Scientist: The target is a bacterial BRO family protein, possibly a single domain of it: REFWSARELQPLLGYTEWRKFCDAITRAKASGRNAGHEMSRHIVGAAKVVDLGSGAQRSVEDHHLSRLACYLIAMNGDPRKTEVAEAQTYFA

The starting binder is a nanobody: QVQLQESGGGLVQAGGSLRLSCAASERIVYFKSVGWFRQAPGREREFLAQIRILSGRAYYAESVKDRTTISRDNAKNTVYLEMNNLNADDTGIYFCAAKKATPSDDPNDYDYWGQGTQVTVSS

Folding the sequences together gives this model.
Amino acid sequence: REFWSARELQPLLGYTEWRKFCDAITRAKASGRNAGHEMSRHIVGAAKVVDLGSGAQRSVEDHHLSRLACYLIAMNGDPRKTEVAEAQTYFA
Amino acid sequence: QVQLQESGGGLVQAGGSLRLSCAASERIVYFKSVGWFRQAPGREREFLAQIRILSGRAYYAESVKDRTTISRDNAKNTVYLEMNNLNADDTGIYFCAAKKATPSDDPNDYDYWGQGTQVTVSS
């Protein structure tokens, strides 16, 4: 089953702060529920291991996102930004 | 941690064509763009082409645009460079490079580089 990592998608959509990106994910959940989707299939809790540059590793919060979730999240972005506009088109 | 690997280099006759591949260790849908560069000995690294991964939109250096094509295959996780009508000036090491982050708007600021593949054009 195809999915996208929220941690990987965040910088592509121009979010520098994880918290603000999580706000966009929350709004995507609301939109999806209002449209009748079971969002637990579309936004799945996960963890991502990241390297700290010294060989050390840390586990951080992540989400595995369906194509629908990515589309709804992209709709919360600024379409004047090229990356956001491209994501909206790609995931539509 | 992102690794890029070029392939498809080697010896090519003048007037011939090349097709290079750039395979990525991560899904390329996470990249903003992938570009191709080349470097002849004693010269500066030269931009050839760039593709924006999600849209597929391509940009080319004026010097090569009439004989060069960049493309991507998201399913195979690979970006390609095709160049026709080769001549001796095309000899060099060809590199692919990828940009993932957006904090810098510099279009030539690439985050990851491959090791390069040698292309040698013979007469």
């Amino acid at each position: 089953r195809e999915f996208w990592s929220a941690r990987e998608l965040q910088p592509l959509l121009g979010y520098t702060e994880w918290r603000k990106f999580c706000d966009a994910i929350t709004r995507a959940k609301a939109s999806g529920r209002n449209a009748g989707h079971e969002m637990s299939r579309h936004i799945v809790g996960a963890a991502k291991v990241v390297d700290l540059g010294s060989g050390a590793q840390r586990s951080v919060e992540d989400h595995h996102l369906s194509r629908l979730a990515c589309y709804l999240i992209a709709m919360n972005g600024d379409p004047r930004k090229t990356e956001v506009a491209e994501a909206q088109t790609y995931f539509a | 941690q992102v690794q890029l690997q070029e392939s498809g280099g080697g010896l090519v006759q003048a007037g011939g064509s090349l097709r290079l591949s750039c395979a990525a260790s991560e899904r390329i849908v996470y990249f903003k763009s992938v570009g191709w560069f080349r470097q002849a000995p004693g010269r500066e690294r030269e931009f050839l082409a760039q593709i924006r991964i999600l849209s597929g939109r391509a940009y080319y250096a004026e010097s090569v645009k009439d004989r060069t094509t960049i493309s991507r295959d998201n399913a195979k996780n690979t970006v390609y460079l095709e160049m026709n009508n080769l001549n001796a000036d095309d000899t060099g090491i060809y590199f692919c490079a990828a940009k993932k982050a957006t904090p810098s708007d510099d279009p030539n600021d690439y985050d990851y580089w491959g090791q390069g593949t040698q292309v040698t054009v013979s007469s």

How does it sit?

Colleague: Every structure and outcome here is computed, with nothing measured. Numbering runs sequentially along each chain, without an antibody scheme. In the binder's CDR1, R27 pairs with target E2 and hydrogen-bonds to the target's F3 backbone, Y30 lies against target W4 and E8 while bonding to the S5 backbone, and K32 pairs with target E83. In CDR2, R52 and S55 engage target E86, and L54 rests on target E86, A87 and Y90. Target E8 forms a salt bridge with K100 of CDR3, but also lies near the binder's negatively charged E26.

Scientist: Is the K32R candidate better, worse or a tie?

Colleague: A predicted tie. Arginine keeps the positive charge and the salt bridge to target E83, though lysine's packing there is lost. The starting sequence remains the working design.

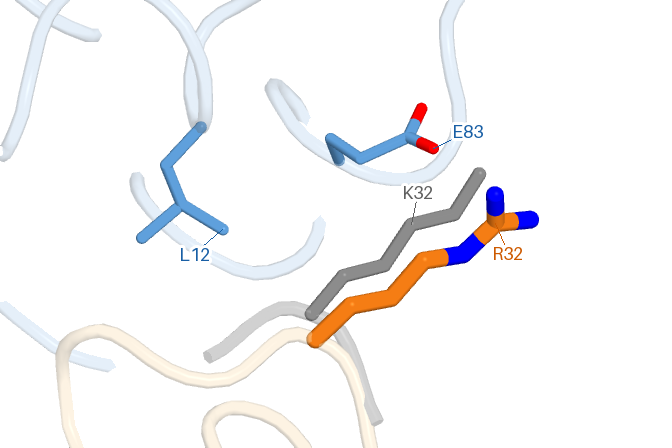
K32R near target L12 and E83, with the old side chain gray, the new one orange and target residues blue. Throughout, dashed lines are the polar contacts of just the one model drawn; the text goes by what most predictions agree on, which may be fewer bonds.

Scientist: Explain what V29D does to binding.

Colleague: It greatly enhances predicted binding. Valine in CDR1 only grazes target W4, L12 and Y90, whereas aspartate fits against W4 and Y90 and hydrogen-bonds to both. Their indole NH and phenolic hydroxyl probably make good donors for a carboxylate. V29D joins the working design.

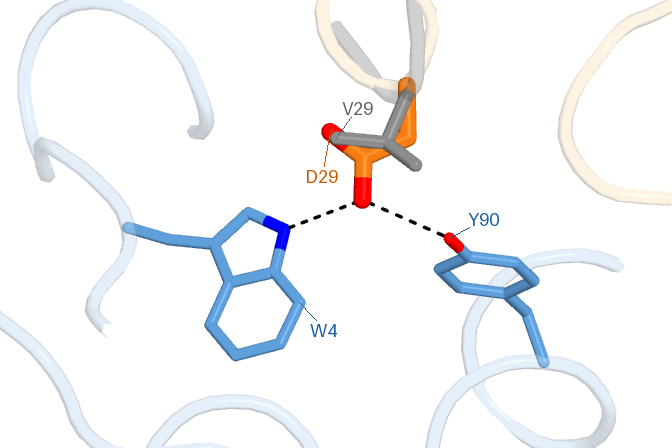
V29D beside target W4 and Y90.

Scientist: Does Y30F+F31L enhance binding?

Colleague: No, predicted binding falls sharply. Phenylalanine at 30 still lies against target W4 and E8 but, lacking the hydroxyl, loses the bond to the S5 backbone. Binder residue 31 skims target L12 either way. The missing bond is a plausible cause, though the mutations come together. Neither is kept.

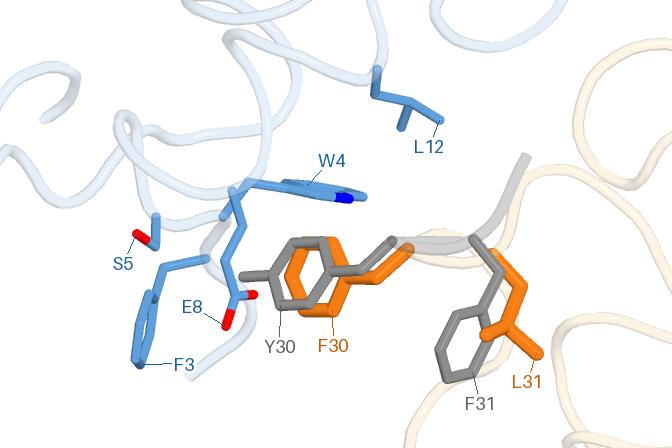
Y30F+F31L with target F3, W4, S5, E8 and L12.

Scientist: I'm worried R27L+S55R might wreck binding. Should I be?

Colleague: Yes, binding is predicted to be far worse, and no reliable pose emerges. Leucine cannot keep R27's salt bridge to target E2, and arginine is much bulkier than the serine bonded to target E86. Either could be responsible.

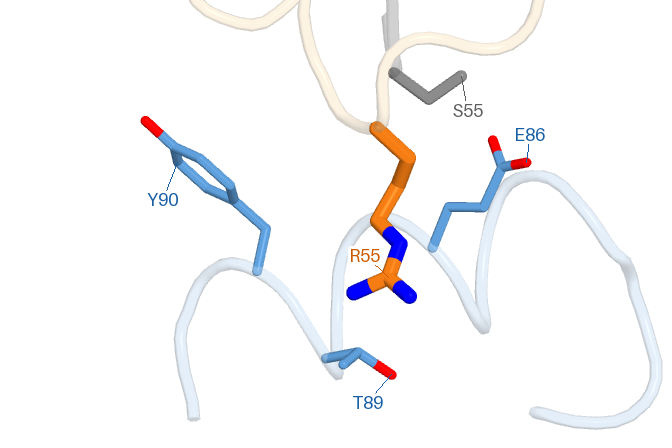
S55R near target E86, T89 and Y90.

Scientist: In which direction does F31I+S55G push binding?

Colleague: Steeply downward in the prediction, leaving the binder's placement uncertain. Glycine removes the hydroxyl available to target E86 and may loosen CDR2. Binder F31 hardly meets target L12, but a branched isoleucine might disturb CDR1 itself.

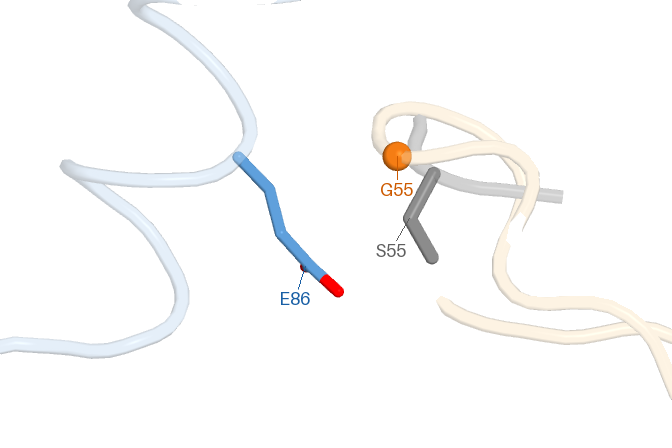
S55G beside target E86.

Scientist: How would you tag R52A: better, worse or tie?

Colleague: Worse, by a large predicted margin. Binder R52 leans on target E86 and forms a salt bridge with it; with alanine, there is no convincing pose. As a lone mutation, this suggests that arginine's charge, reach or both matter here.

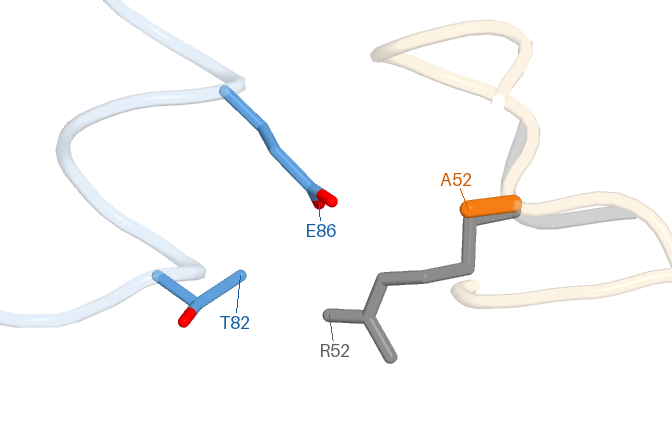
R52A with target T82 and E86.

Scientist: What does A101G do to binding?

Colleague: It severely impairs modelled binding. This CDR3 alanine nestles against target P11 and L12, and the glycine candidate cannot be placed reliably. Removing the methyl probably costs a hydrophobic contact and makes the loop more flexible.

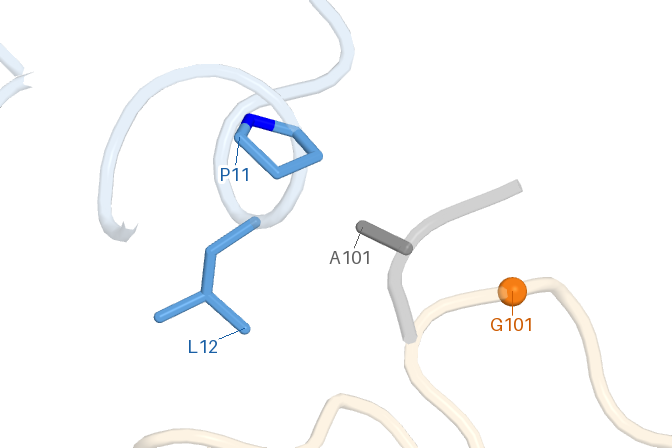
A101G beside target P11 and L12.

Scientist: Does L54M+A101P improve binding?

Colleague: Yes, it is predicted to. Methionine keeps leucine's contacts with target A87 and Y90 and trades E86 for F91, a more natural partner for a long nonpolar chain. Proline covers target P11 and L12 as alanine does, and may stiffen CDR3. Binder R27 loses its salt bridge to target E2. Both mutations enter the working design, with their separate contributions unknown.

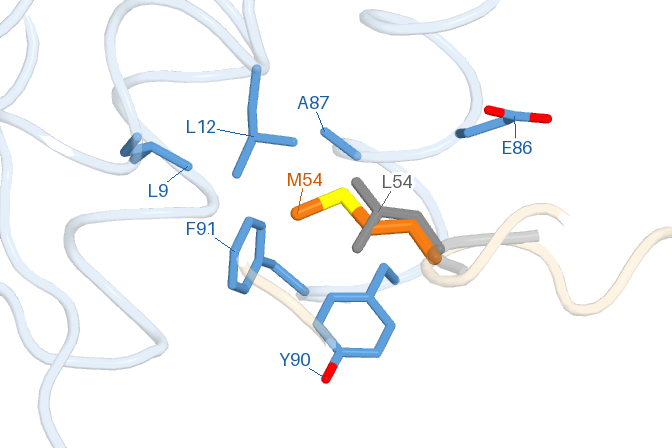
L54M among target L9, L12, E86, A87, Y90 and F91.

Scientist: Should I worry about Y30S?

Colleague: Yes, binding is expected to worsen greatly. Tyrosine covers target W4 and E8 and bonds to the S5 backbone, while serine merely brushes E8 and L12. A hydroxyl seems of little use without the ring that positions it.

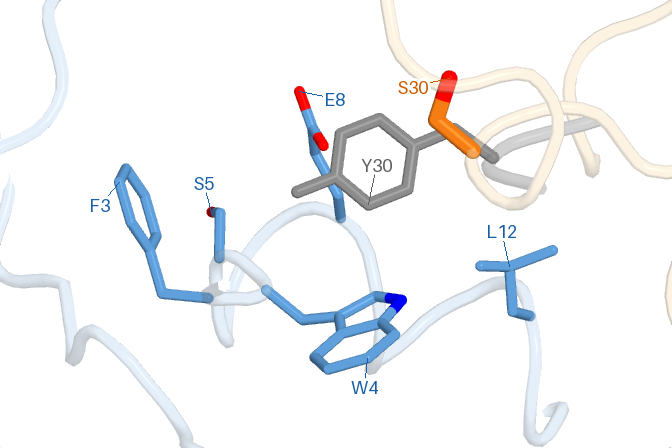
Y30S with target F3, W4, S5, E8 and L12.

Scientist: Which way does R27M+S55N move binding?

Colleague: Far downward, as computed, with no trustworthy pose. In the working design, R27 bonds to the target's F3 backbone and rests on W4, while S55 bonds to target E86. Methionine lacks arginine's side-chain donors, and asparagine may fit poorly in serine's space, but I cannot separate their effects.

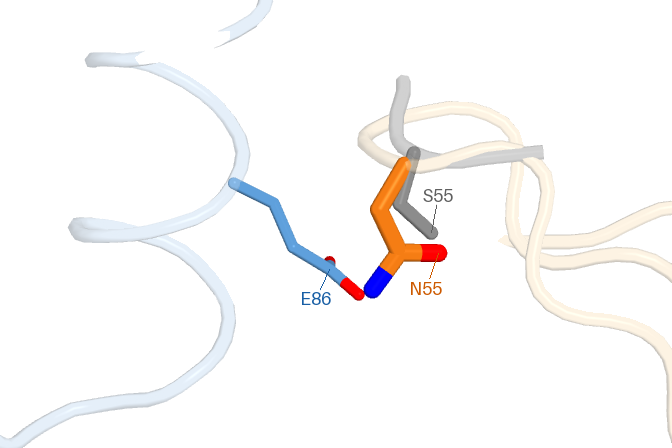
S55N near target E86, with the candidate laid onto the earlier design's pose.

Scientist: Better, worse or tie for F31L+K32R?

Colleague: Better, the prediction says, so both join the working design. By now binder K32 only grazes target L12, and arginine makes a hydrogen bond to that residue's backbone. Binder residue 31 stays marginal against L12. Meanwhile, binder D29 loses its packing with target W4, and binder K100 its salt bridge to target E8. The new bond may explain the gain, but K32R alone ties in the starting design, so neither mutation gets sole credit.

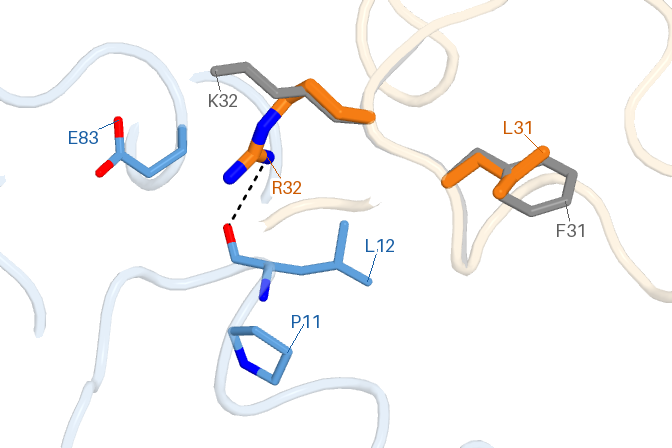
F31L+K32R near target P11, L12 and E83.

Scientist: Explain the effect of S55Q.

Colleague: It strongly impairs predicted binding. Glutamine still touches target E86 but loses serine's hydrogen bond, and binder R52 no longer packs against that glutamate. The longer chain probably puts its polar end out of position and disturbs the arginine.

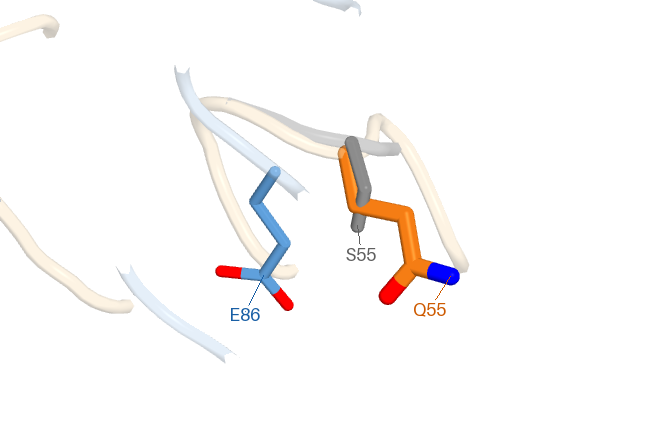
S55Q beside target E86.

Scientist: Does L31Y+M54V strengthen binding?

Colleague: No, modelled binding is much reduced, and the pose is unresolved. Valine may be too short to span target A87, Y90 and F91 as methionine does. Tyrosine also adds bulk where leucine scarcely reaches target L12, so the cause is ambiguous.

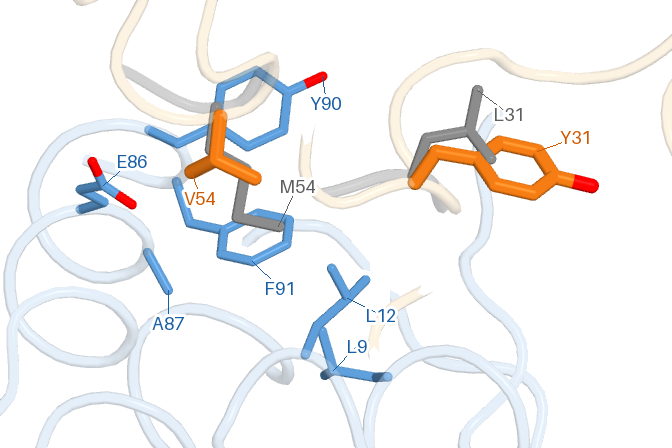
L31Y+M54V laid onto the earlier design's pose, near target L12, A87, Y90 and F91.

Scientist: Could R27E+M54E wreck binding?

Colleague: Yes, the prediction is far worse, with no dependable placement. Glutamate at 27 cannot donate arginine's hydrogen bond to the target's F3 backbone, and at 54 it brings charge to the largely nonpolar patch of target A87, Y90 and F91. A site so rich in glutamates may also repel both.

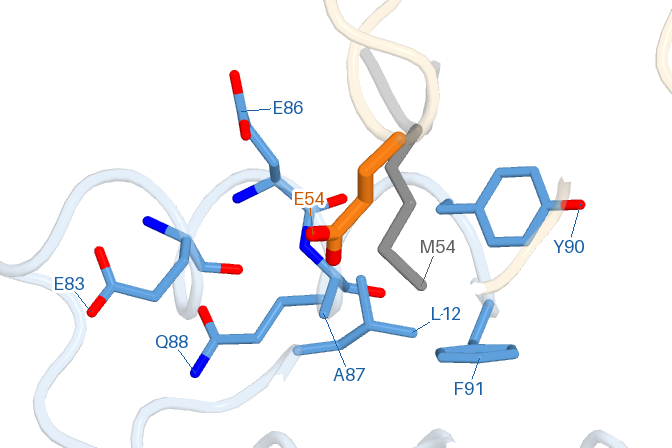
M54E laid onto the earlier design's pose, near target E83, E86, A87, Y90 and F91.

Scientist: Where does R27N alone push binding?

Colleague: Sharply downward in the prediction, and no clear pose remains. Asparagine can donate hydrogen bonds, but it is short and neutral. Arginine's length probably lets it reach the target's F3 backbone while lying along W4, and its charge may help too.

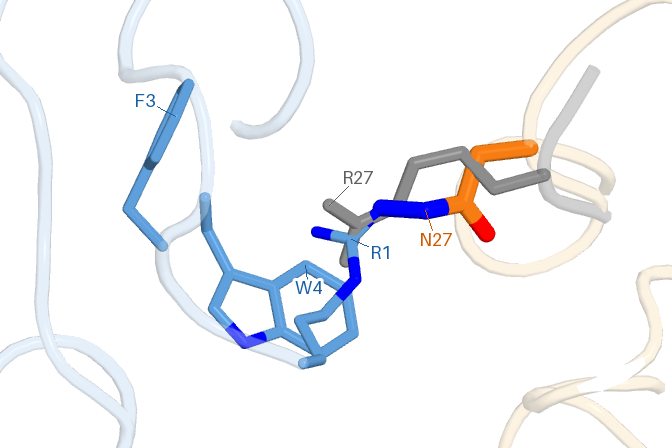
R27N with target R1, F3 and W4.

Scientist: What tag does R32Y+P101F get?

Colleague: Much worse, as modelled. Tyrosine loses arginine's bond to the target's L12 backbone and only skims L12 and E83. Phenylalanine meets target P11 and E83, where proline covers P11 and L12. Binder K100 regains its salt bridge to target E8, but binder E26 brings a like charge near E8 too. Weaker engagement of target L12 at both positions may underlie the loss.

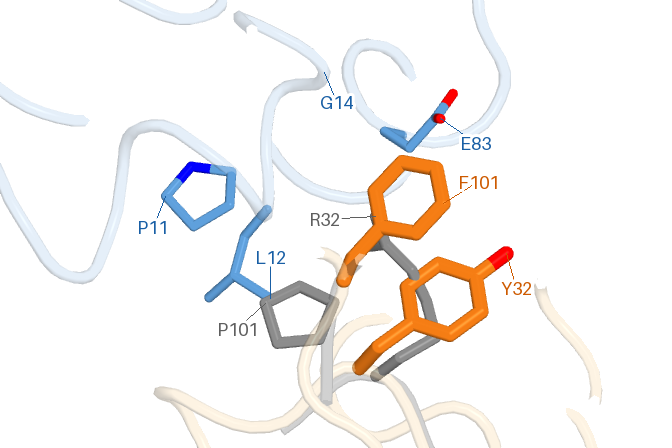
R32Y+P101F with target P11, L12, G14 and E83.

Scientist: What does R27S+Y30L do?

Colleague: It badly impairs computed binding, leaving no credible pose. Both original side chains rest on target W4, and they bond to the target backbone at F3 and S5 respectively. Serine lacks the reach and leucine the ring and hydroxyl, so the hold on that strand probably suffers.

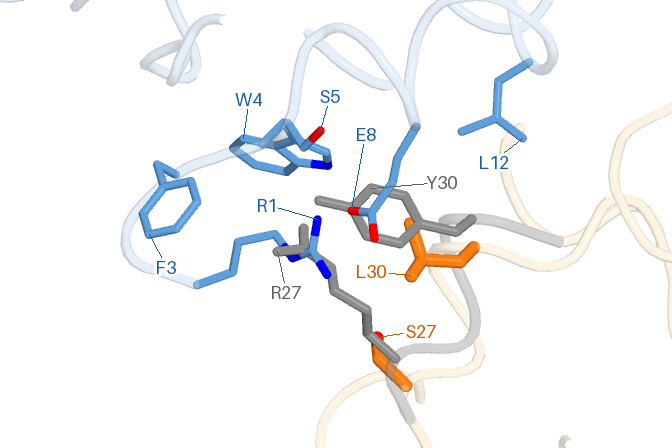
R27S+Y30L near target F3, W4, S5 and E8.

Scientist: Does D29N enhance binding?

Colleague: No, predicted binding drops a long way. Aspartate's hydrogen bonds to target W4 and Y90 give way to a bond to the F3 backbone and packing on W4. Binder R27 exchanges its contacts for packing on target F3 and a salt bridge with E8, and binder Y30 comes off target W4. With size nearly unchanged, the carboxylate appears to organize this region.

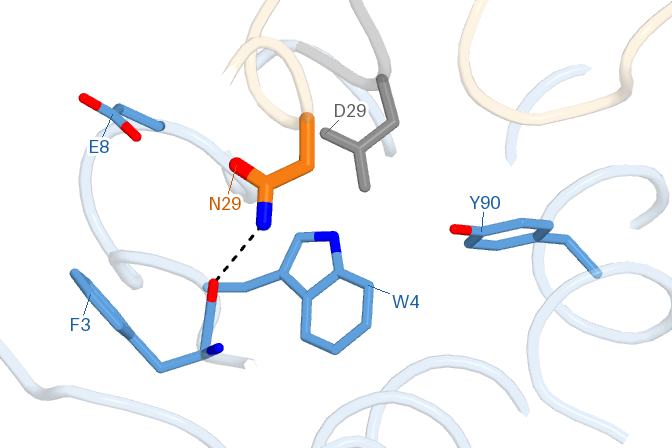
D29N with target F3, W4, E8 and Y90.

Scientist: Which design comes out best overall?

Colleague: The one carrying V29D+F31L+K32R+L54M+A101P. It is predicted to bind far better than the start, with a confidently modelled interface that also includes a hydrogen bond from framework N74 to target Y90.

Its sequence is: QVQLQESGGGLVQAGGSLRLSCAASERIDYLRSVGWFRQAPGREREFLAQIRIMSGRAYYAESVKDRTTISRDNAKNTVYLEMNNLNADDTGIYFCAAKKPTPSDDPNDYDYWGQGTQVTVSS

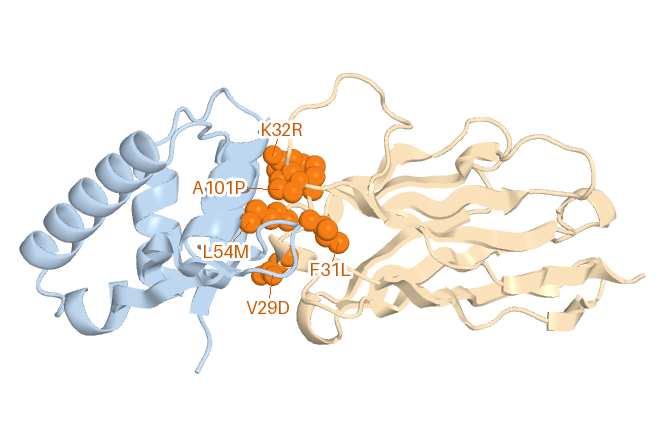
The whole final complex, with the target pale blue, the binder pale orange and side chains that differ from the start as orange spheres.

Scientist: So what does this target want from a binder?

Colleague: Along the target's F3 to S5 strand, the predictions favor a long, positive arginine at binder position 27, a tyrosine with both ring and hydroxyl at 30, and an aspartate at 29 linking target W4 to Y90. At target E86, they favor binder R52 for a salt bridge and the small S55 for a hydrogen bond.

They also favor binder M54 across target A87, Y90 and F91, a compact P101 on target P11 and L12, and R32 at the target's L12 backbone, accompanied by binder L31, though these gains come from paired mutations.

The predictions argue against shortening binder residues 27, 30 or 52, neutralizing 29, lengthening 55 or putting glycine at 101. Less certainly, since the evidence comes from pairs, they disfavor valine or glutamate at 54 and aromatic bulk at 32 and 101.